Client: Which surface of the target does this minibinder cover?

Consultant: A mostly helical face of an HTH arsR-type domain-containing protein, along with neighbouring strands and an arginine-rich loop. Every structure and outcome here is computed, not measured.

Client: The target sequence is: MRKSAQGERVPLAGARIGKESPDMKVAAKLFDGFADPTRMSILAYLARRGEASVSEIVEAVGATQPRVSVHLQCLSWCGYVRGRREGRRAYYAIADERVLEILRLGDELLADNREHVEACEITGECTWTGERCR

The starting binder is: SPLKTLVRKLRRLLKIMAKMAKGNDEDLWDAYMEAMDEVTEAIAEIESEEELIEAVKEAAEEVSEEASEEVVEDVLFFTKFYFHFNQ

Predicted complex (target, then binder):
Amino acid sequence: MRKSAQGERVPLAGARIGKESPDMKVAAKLFDGFADPTRMSILAYLARRGEASVSEIVEAVGATQPRVSVHLQCLSWCGYVRGRREGRRAYYAIADERVLEILRLGDELLADNREHVEACEITGECTWTGERCR
Amino acid sequence: SPLKTLVRKLRRLLKIMAKMAKGNDEDLWDAYMEAMDEVTEAIAEIESEEELIEAVKEAAEEVSEEASEEVVEDVLFFTKFYFHFNQ
């Protein structure tokens, strides 16, 4: 049984491997929770602020309130943010410090690979042959 | 039927979100959260993504004068996101 110790964890230890594996599908869904510019913007803003009202998040992200609200619900279902109500206002914060670590590590990966990541246009299937991702 | 129940819940959610888009009413947050909970409960009874998409299209058609295309797209995205996370 895994304890809360960090740094000793083997990534995806004990998970079955293979394209048909339920474990790999669930692991992929975890990262799908991050894979959106609006959700990344919300997470980055909350990482800086700690906690913010929905109105503040809407202003910071520059999207409509319904769009922000939907993405906050998606992030909440993933366990990445938690909400609370205080009076007329709803507030959100990062739910787990490990979410912050994922963001930090992603930033480090981008620092090493930015040009490749920026060049890839994911609009359809992407192939390993080096052809444009469309 | 589960599909008709989902359509009804989606109509309510779409109307609330359309009002939120017009500026923001913090007074709508409780209604939004309740409508969202009802939609997610109704999605649990849906067996396929195709039924989900059809329900969103039907609900959107019924409230087309109130809900913008953007609000409908946001609801479609959310319902698909939630459906796939619960598979």

Is the binder variant E26K/F77E beneficial, detrimental or neutral?

Consultant: Detrimental, by prediction, so the start remains the current lead. Binder position 26 loses its hydrogen bond to target S55 and salt bridge to R89. Position 77 trades packing on target V70, H71 and C74 for a salt bridge to R39, but sits near the like-charged D36. The pose also shifts.

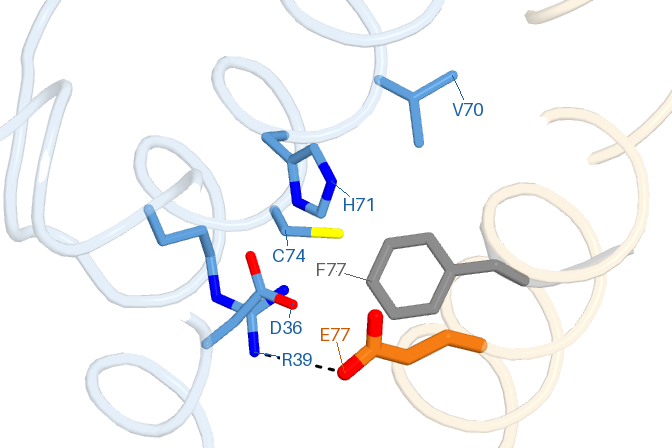
F77E by target D36, R39, V70, H71 and C74, with the old side chain gray, the new orange and target residues blue. In every panel, a dashed line is a polar contact in that particular model; the description keeps to bonds found in a majority of the models.

Client: How would you classify D25N/D30F?

Consultant: As enhancing predicted affinity, and it becomes the current lead. Binder loop residue N25 gains a backbone hydrogen bond to target Q65. In helix 2, F30 swaps a salt bridge for packing on target R85, R88 and R89, plausibly because arginines offer broad surfaces to a ring.

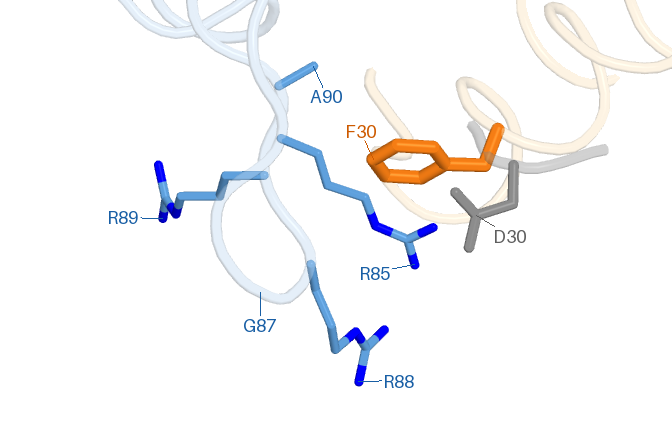
D30F by target R85, R88 and R89.

Client: How does Y32F/F77L/F81I alter the interaction?

Consultant: The modelled interaction is greatly diminished. Binder position 32 loses its hydrogen bond to the target S69 backbone. In helix 4, L77 only grazes target H71 and I81 keeps only target C74, suggesting that these smaller side chains underfill the surface.

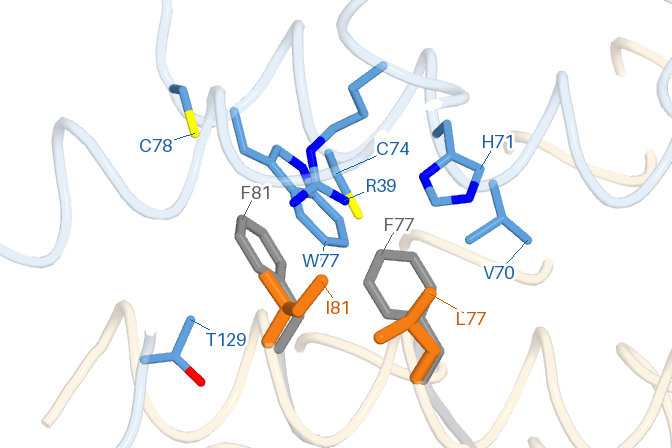
F77L/F81I by target V70, H71, C74 and W77.

Client: Does M17L/N25T/F30Q/Y32T bind more tightly or more loosely?

Consultant: More loosely, in the predictions. Binder L17 still meets target P66, and T25 bonds to target Q65. However, removing the rings at 30 and 32 leaves only faint contact with target R85 and S69, a likely cost.

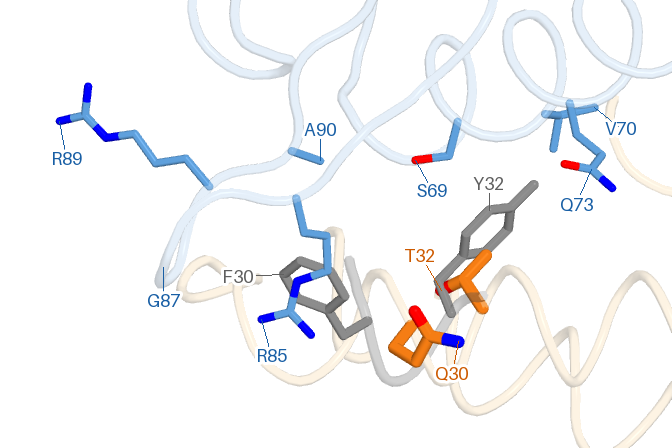
F30Q/Y32T by target S69, Q73 and R85.

Client: Would E26D/W29Y/F30A/Y32H be a step backward?

Consultant: More like standing still in predicted binding, so the current lead stays. Binder A30 gives up most packing on the target arginines, while Y29 adds a hydrogen bond to target Y92 and H32 rests on target P66 and S69. Gains may offset losses.

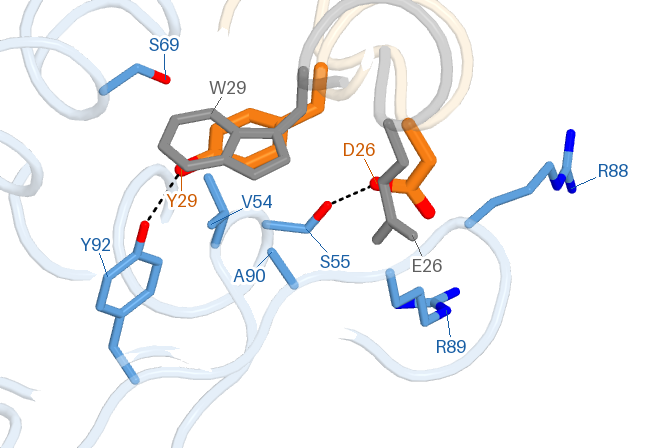
W29Y/E26D by target V54, S55 and Y92.

Client: Weaker or stronger with N25H/W29H?

Consultant: Neither, as computed, and it is not kept. Binder H25 preserves the backbone bond to target Q65. The smaller ring at 29 still reaches target V54, S69, A90 and Y92, adding hydrogen bonds without evident benefit.

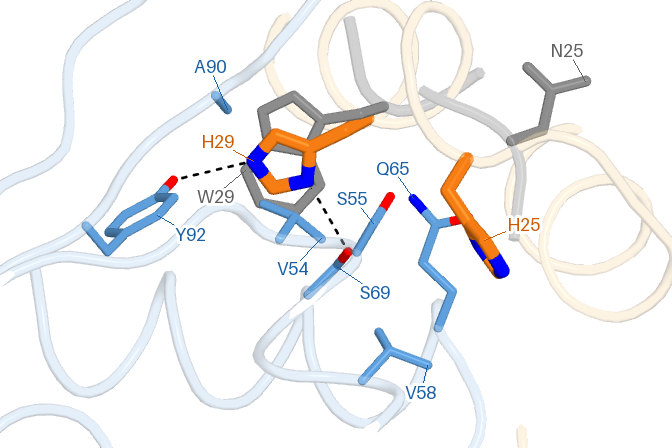
W29H/N25H by target Q65, S69 and Y92.

Client: Which label fits E26D/F85M?

Consultant: Beneficial, by prediction, and both replacements carry forward. The binder's shorter D26 retains its links to target S55 and R89. Near the end of helix 4, position 85 moves from target K29 to W77, whose ring may suit a flexible methionine.

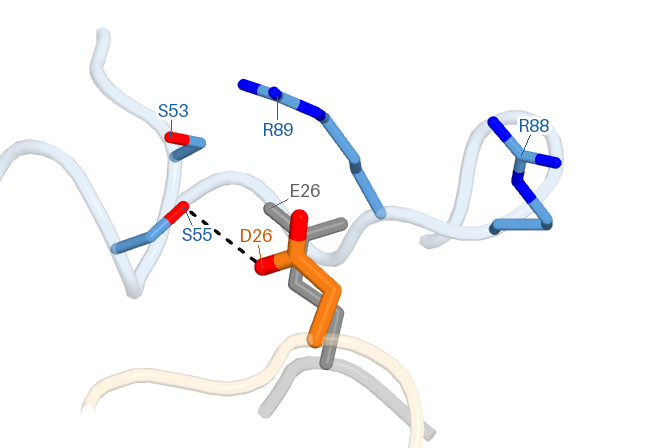
E26D by target S55 and R89.

Client: Classify the effect of F30D/M85L on affinity.

Consultant: Strongly detrimental in the model. Binder D30 exchanges broad packing for a salt bridge to target R85, and binder N24 loses target S55 and V58. L85 still touches target W77. Neither replacement can be blamed alone.

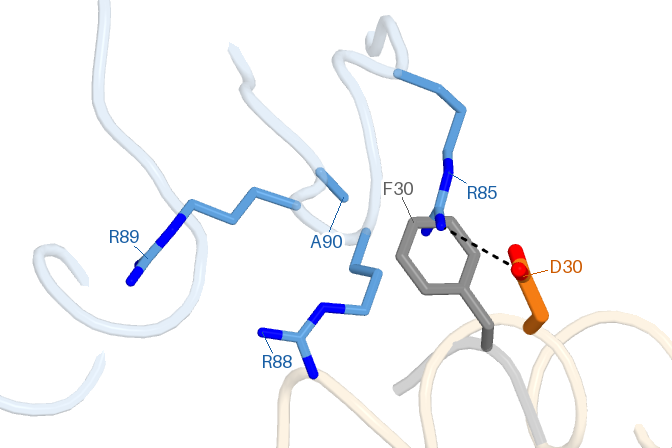
F30D by target R85, R88, R89 and A90.

Client: What does L3K/Y32H/E45G/Y82M do to the interaction?

Consultant: It enhances the predicted interaction and becomes the current lead. Binder M82 reaches target Q73 and C74 as well as W77, perhaps because it bends where tyrosine cannot. H32 bonds to target S69 and lies against P66. Binder positions 3 and 45 make no lasting contact.

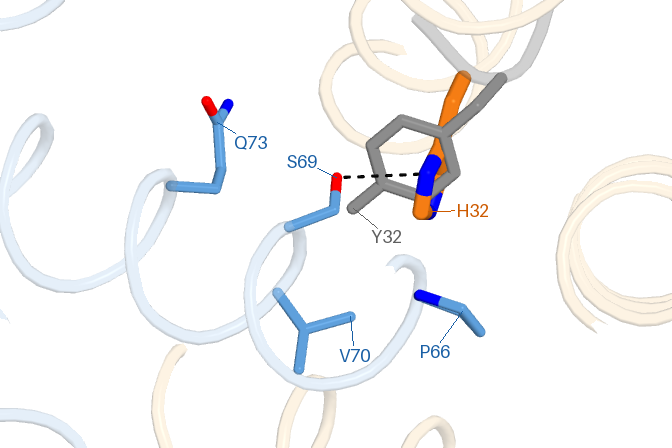
Y32H by target P66, S69 and Q73.

Client: Is binding tighter or looser with D37Q/Q87I?

Consultant: It is expected to be looser. Binder position 37 loses its hydrogen bond to target Q73, and H84 loses one to target D32. The terminal I87 keeps its bond to target K29, which runs through backbone.

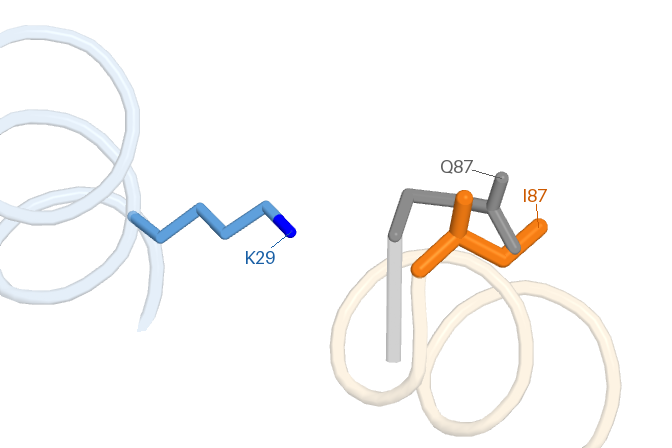
Q87I by target K29.

Client: Does L13M/W29L/M33E set the binder back?

Consultant: No, it is a predicted step forward, and all three are kept. Binder L29 retains only target V54 and Q65 from tryptophan's wider footprint, while M13 and E33 just brush the target. Binder D26 gains hydrogen bonds to target S55 and Q65, so a smaller neighbour may let it settle.

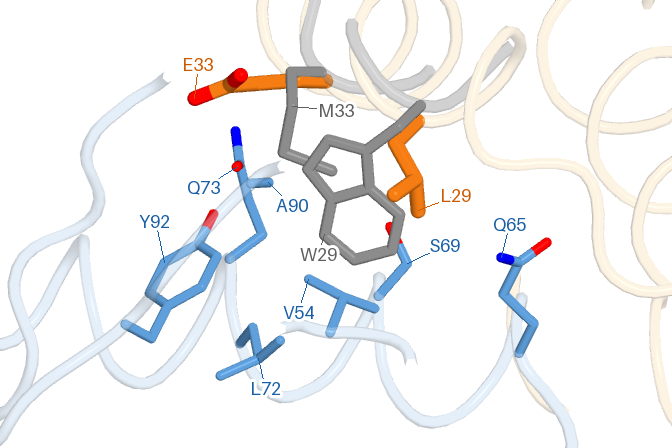
W29L/M33E by target V54, Q65, Q73 and Y92.

Client: Stronger or weaker with L29W/E49R/F77M?

Consultant: Neither, by prediction, so the current lead stands. Binder W29 regains broad packing, but N25 and D26 lose their hydrogen bonds. M77 covers target V70, H71 and C74 as phenylalanine does, and binder R49 has no stable partner.

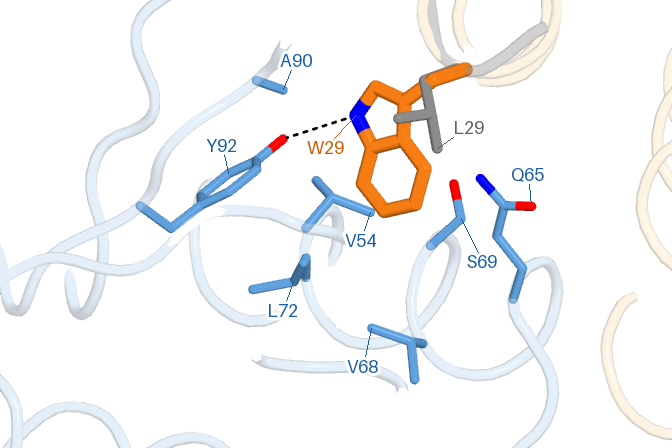
L29W by target V54, Q65, L72 and Y92.

Client: Is N25D/F30D/H84N beneficial, detrimental or neutral?

Consultant: Neutral in the model, and not adopted. Binder D25 and N84 keep their backbone bonds, though N84 loses target D32 and W128. D30 both packs against target R85 and pairs with its charge, so aspartate here seems tolerable in some settings.

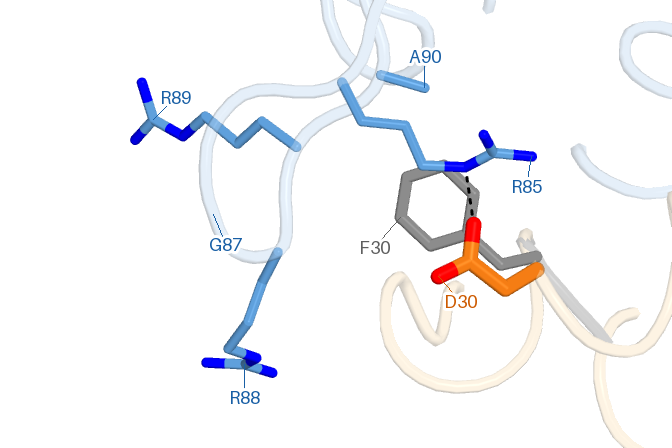
F30D by target R85 and A90.

Client: How do you class N25D/F30A/E33M/I53V?

Consultant: As detrimental to predicted affinity. Binder A30 scarcely reaches target R85, M33 adds only glancing contacts, and D26 loses its bonds to target S55 and Q65. Binder D25 keeps its backbone bond, and V53 makes no steady contact.

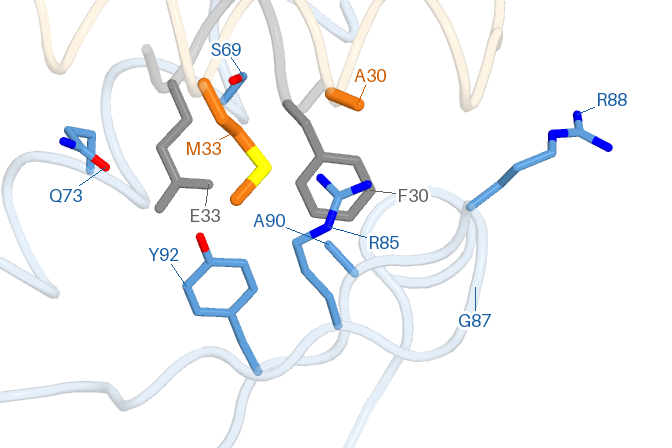
F30A/E33M by target R85, A90 and Y92.

Client: How does the interaction change with M36T/E49K/M82E?

Consultant: It is sharply diminished, as computed. Binder T36 loses target V70, and E82 loses target C74 while placing a charge against W77, probably a poor match. A new hydrogen bond from binder K49 to the target T129 backbone does not compensate.

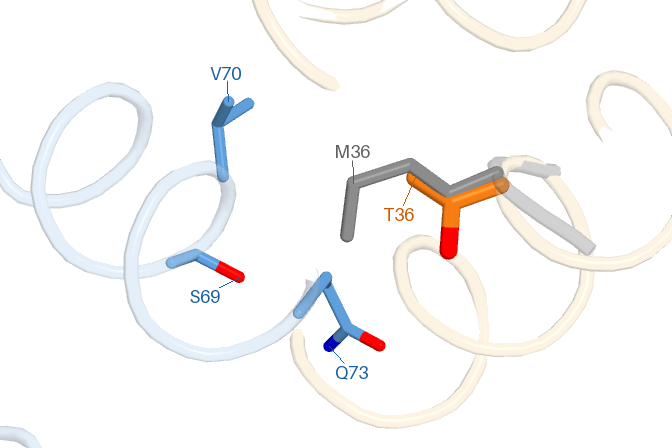
M36T by target S69, V70 and Q73.

Client: Does F30A/E33M/V75A/M85Q hold more tightly or more loosely?

Consultant: Far more loosely, by prediction. Binder A30 leaves target R85 and A90, although M33 takes them over. The polar Q85 keeps target W77 but loses K29. Binder position 75 has no steady target contact, so any effect there is presumably indirect.

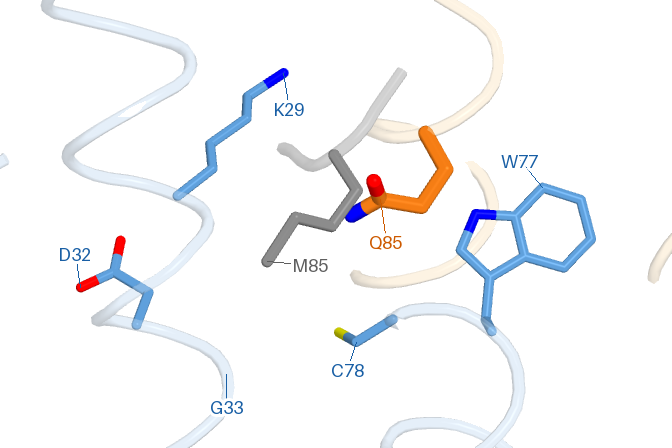
M85Q by target K29 and W77.

Client: Would A21L/D37K/T40V/F81I be a step backward?

Consultant: Yes, predicted binding worsens greatly. Binder L21 gains packing on target T64 and P66, but K37 loses target Q73, V40 loses target W77, and I81 loses target G33 and C78. Both variants containing F81I fare badly, which suggests that the ring matters without isolating it.

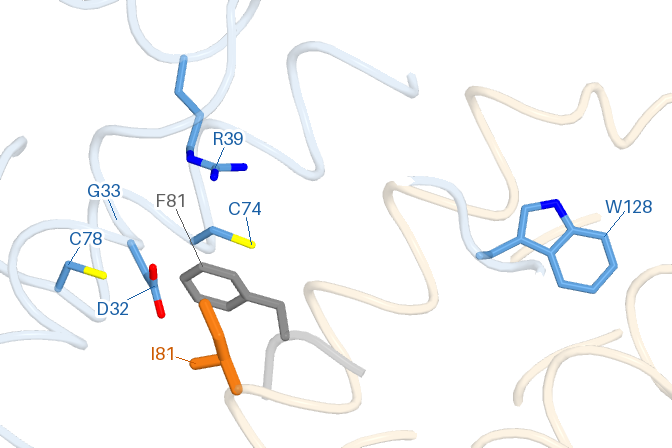
F81I by target G33, C74 and C78.

Client: Weaker or stronger with L29W/M82Y?

Consultant: Much weaker in the model. Binder Y82 bonds to the target Q73 backbone but loses C74. W29 packs widely, yet binder D26 again loses its bond to target Q65. Since L29W also appears in a neutral variant, M82Y is the likelier cause.

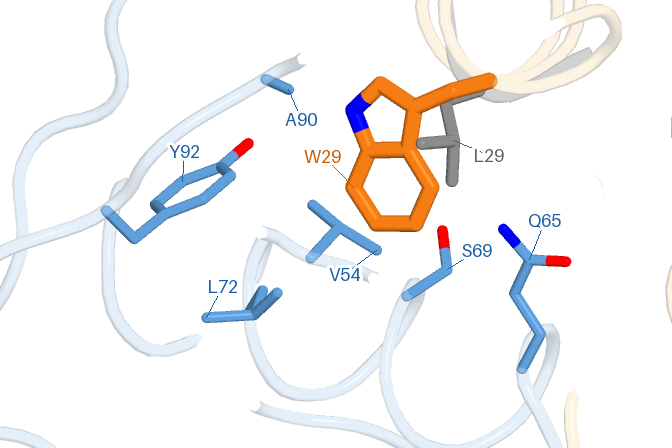
L29W by target V54, Q65, S69 and Y92.

Client: Choose a label for M20W/N25L.

Consultant: Strongly detrimental, by prediction. In helix 1, binder W20 adds a hydrogen bond to target Q65 and contact with S69. However, binder N24 and L25 lose target Q65, and D26 loses its bond to target S55. The replacements may unseat the binder's loop.

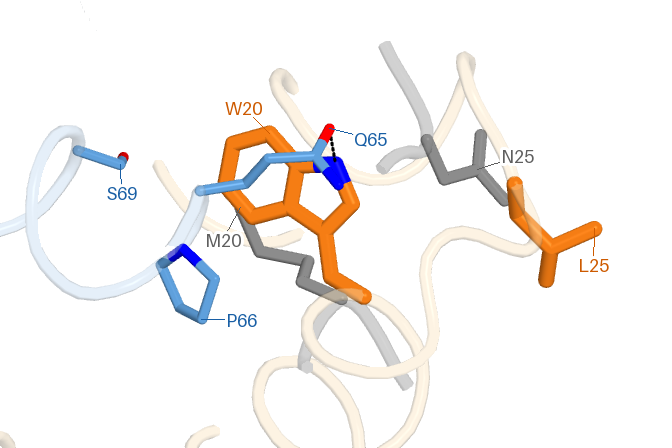
M20W/N25L by target Q65, P66 and S69.

Client: Which design is best overall?

Consultant: The one carrying L3K/L13M/D25N/E26D/W29L/D30F/Y32H/M33E/E45G/Y82M/F85M. It is predicted to bind far better than the start, with a confidently modelled interface.

Its sequence is: SPKKTLVRKLRRMLKIMAKMAKGNNDDLLFAHEEAMDEVTEAIAGIESEEELIEAVKEAAEEVSEEASEEVVEDVLFFTKFMFHMNQ

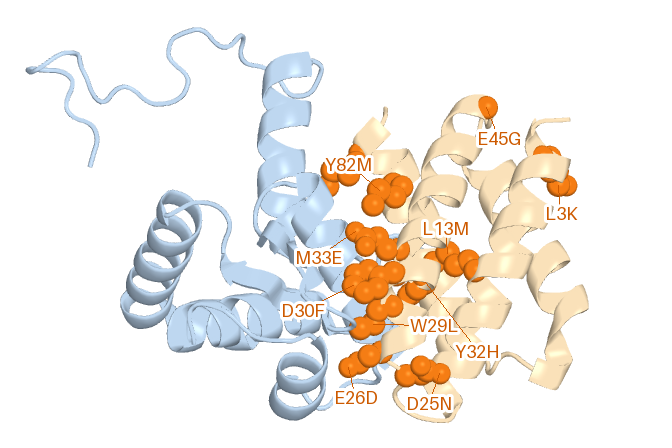
The final complex, with the target pale blue, the binder pale orange and side chains that differ from the start as orange spheres.

Client: What does this target want from a binder?

Consultant: The replacements come in groups, so individual preferences are inferred. Against target V70, C74, W77 and C78, the predictions favor a nonpolar helix 4: phenylalanine at 77, 78 and 81, and methionine at 82 and 85. Methionine also seems tolerable at 77.

In helix 2, they favor F30 on target R85, H32 on target S69, M36 on target V70 and D37 bonded to target Q73. Around target S55 and Q65, they favor small polar residues at binder 25 and 26, with leucine sufficient at 29.

They argue against charges at binder 77 and 82, smaller branched side chains at 77 and 81, and lysine at 26 or 37. Bulk added just for contact is also doubtful: tryptophan at binder 20 or 29 touches more of the target, yet no variant introducing it improves predicted binding.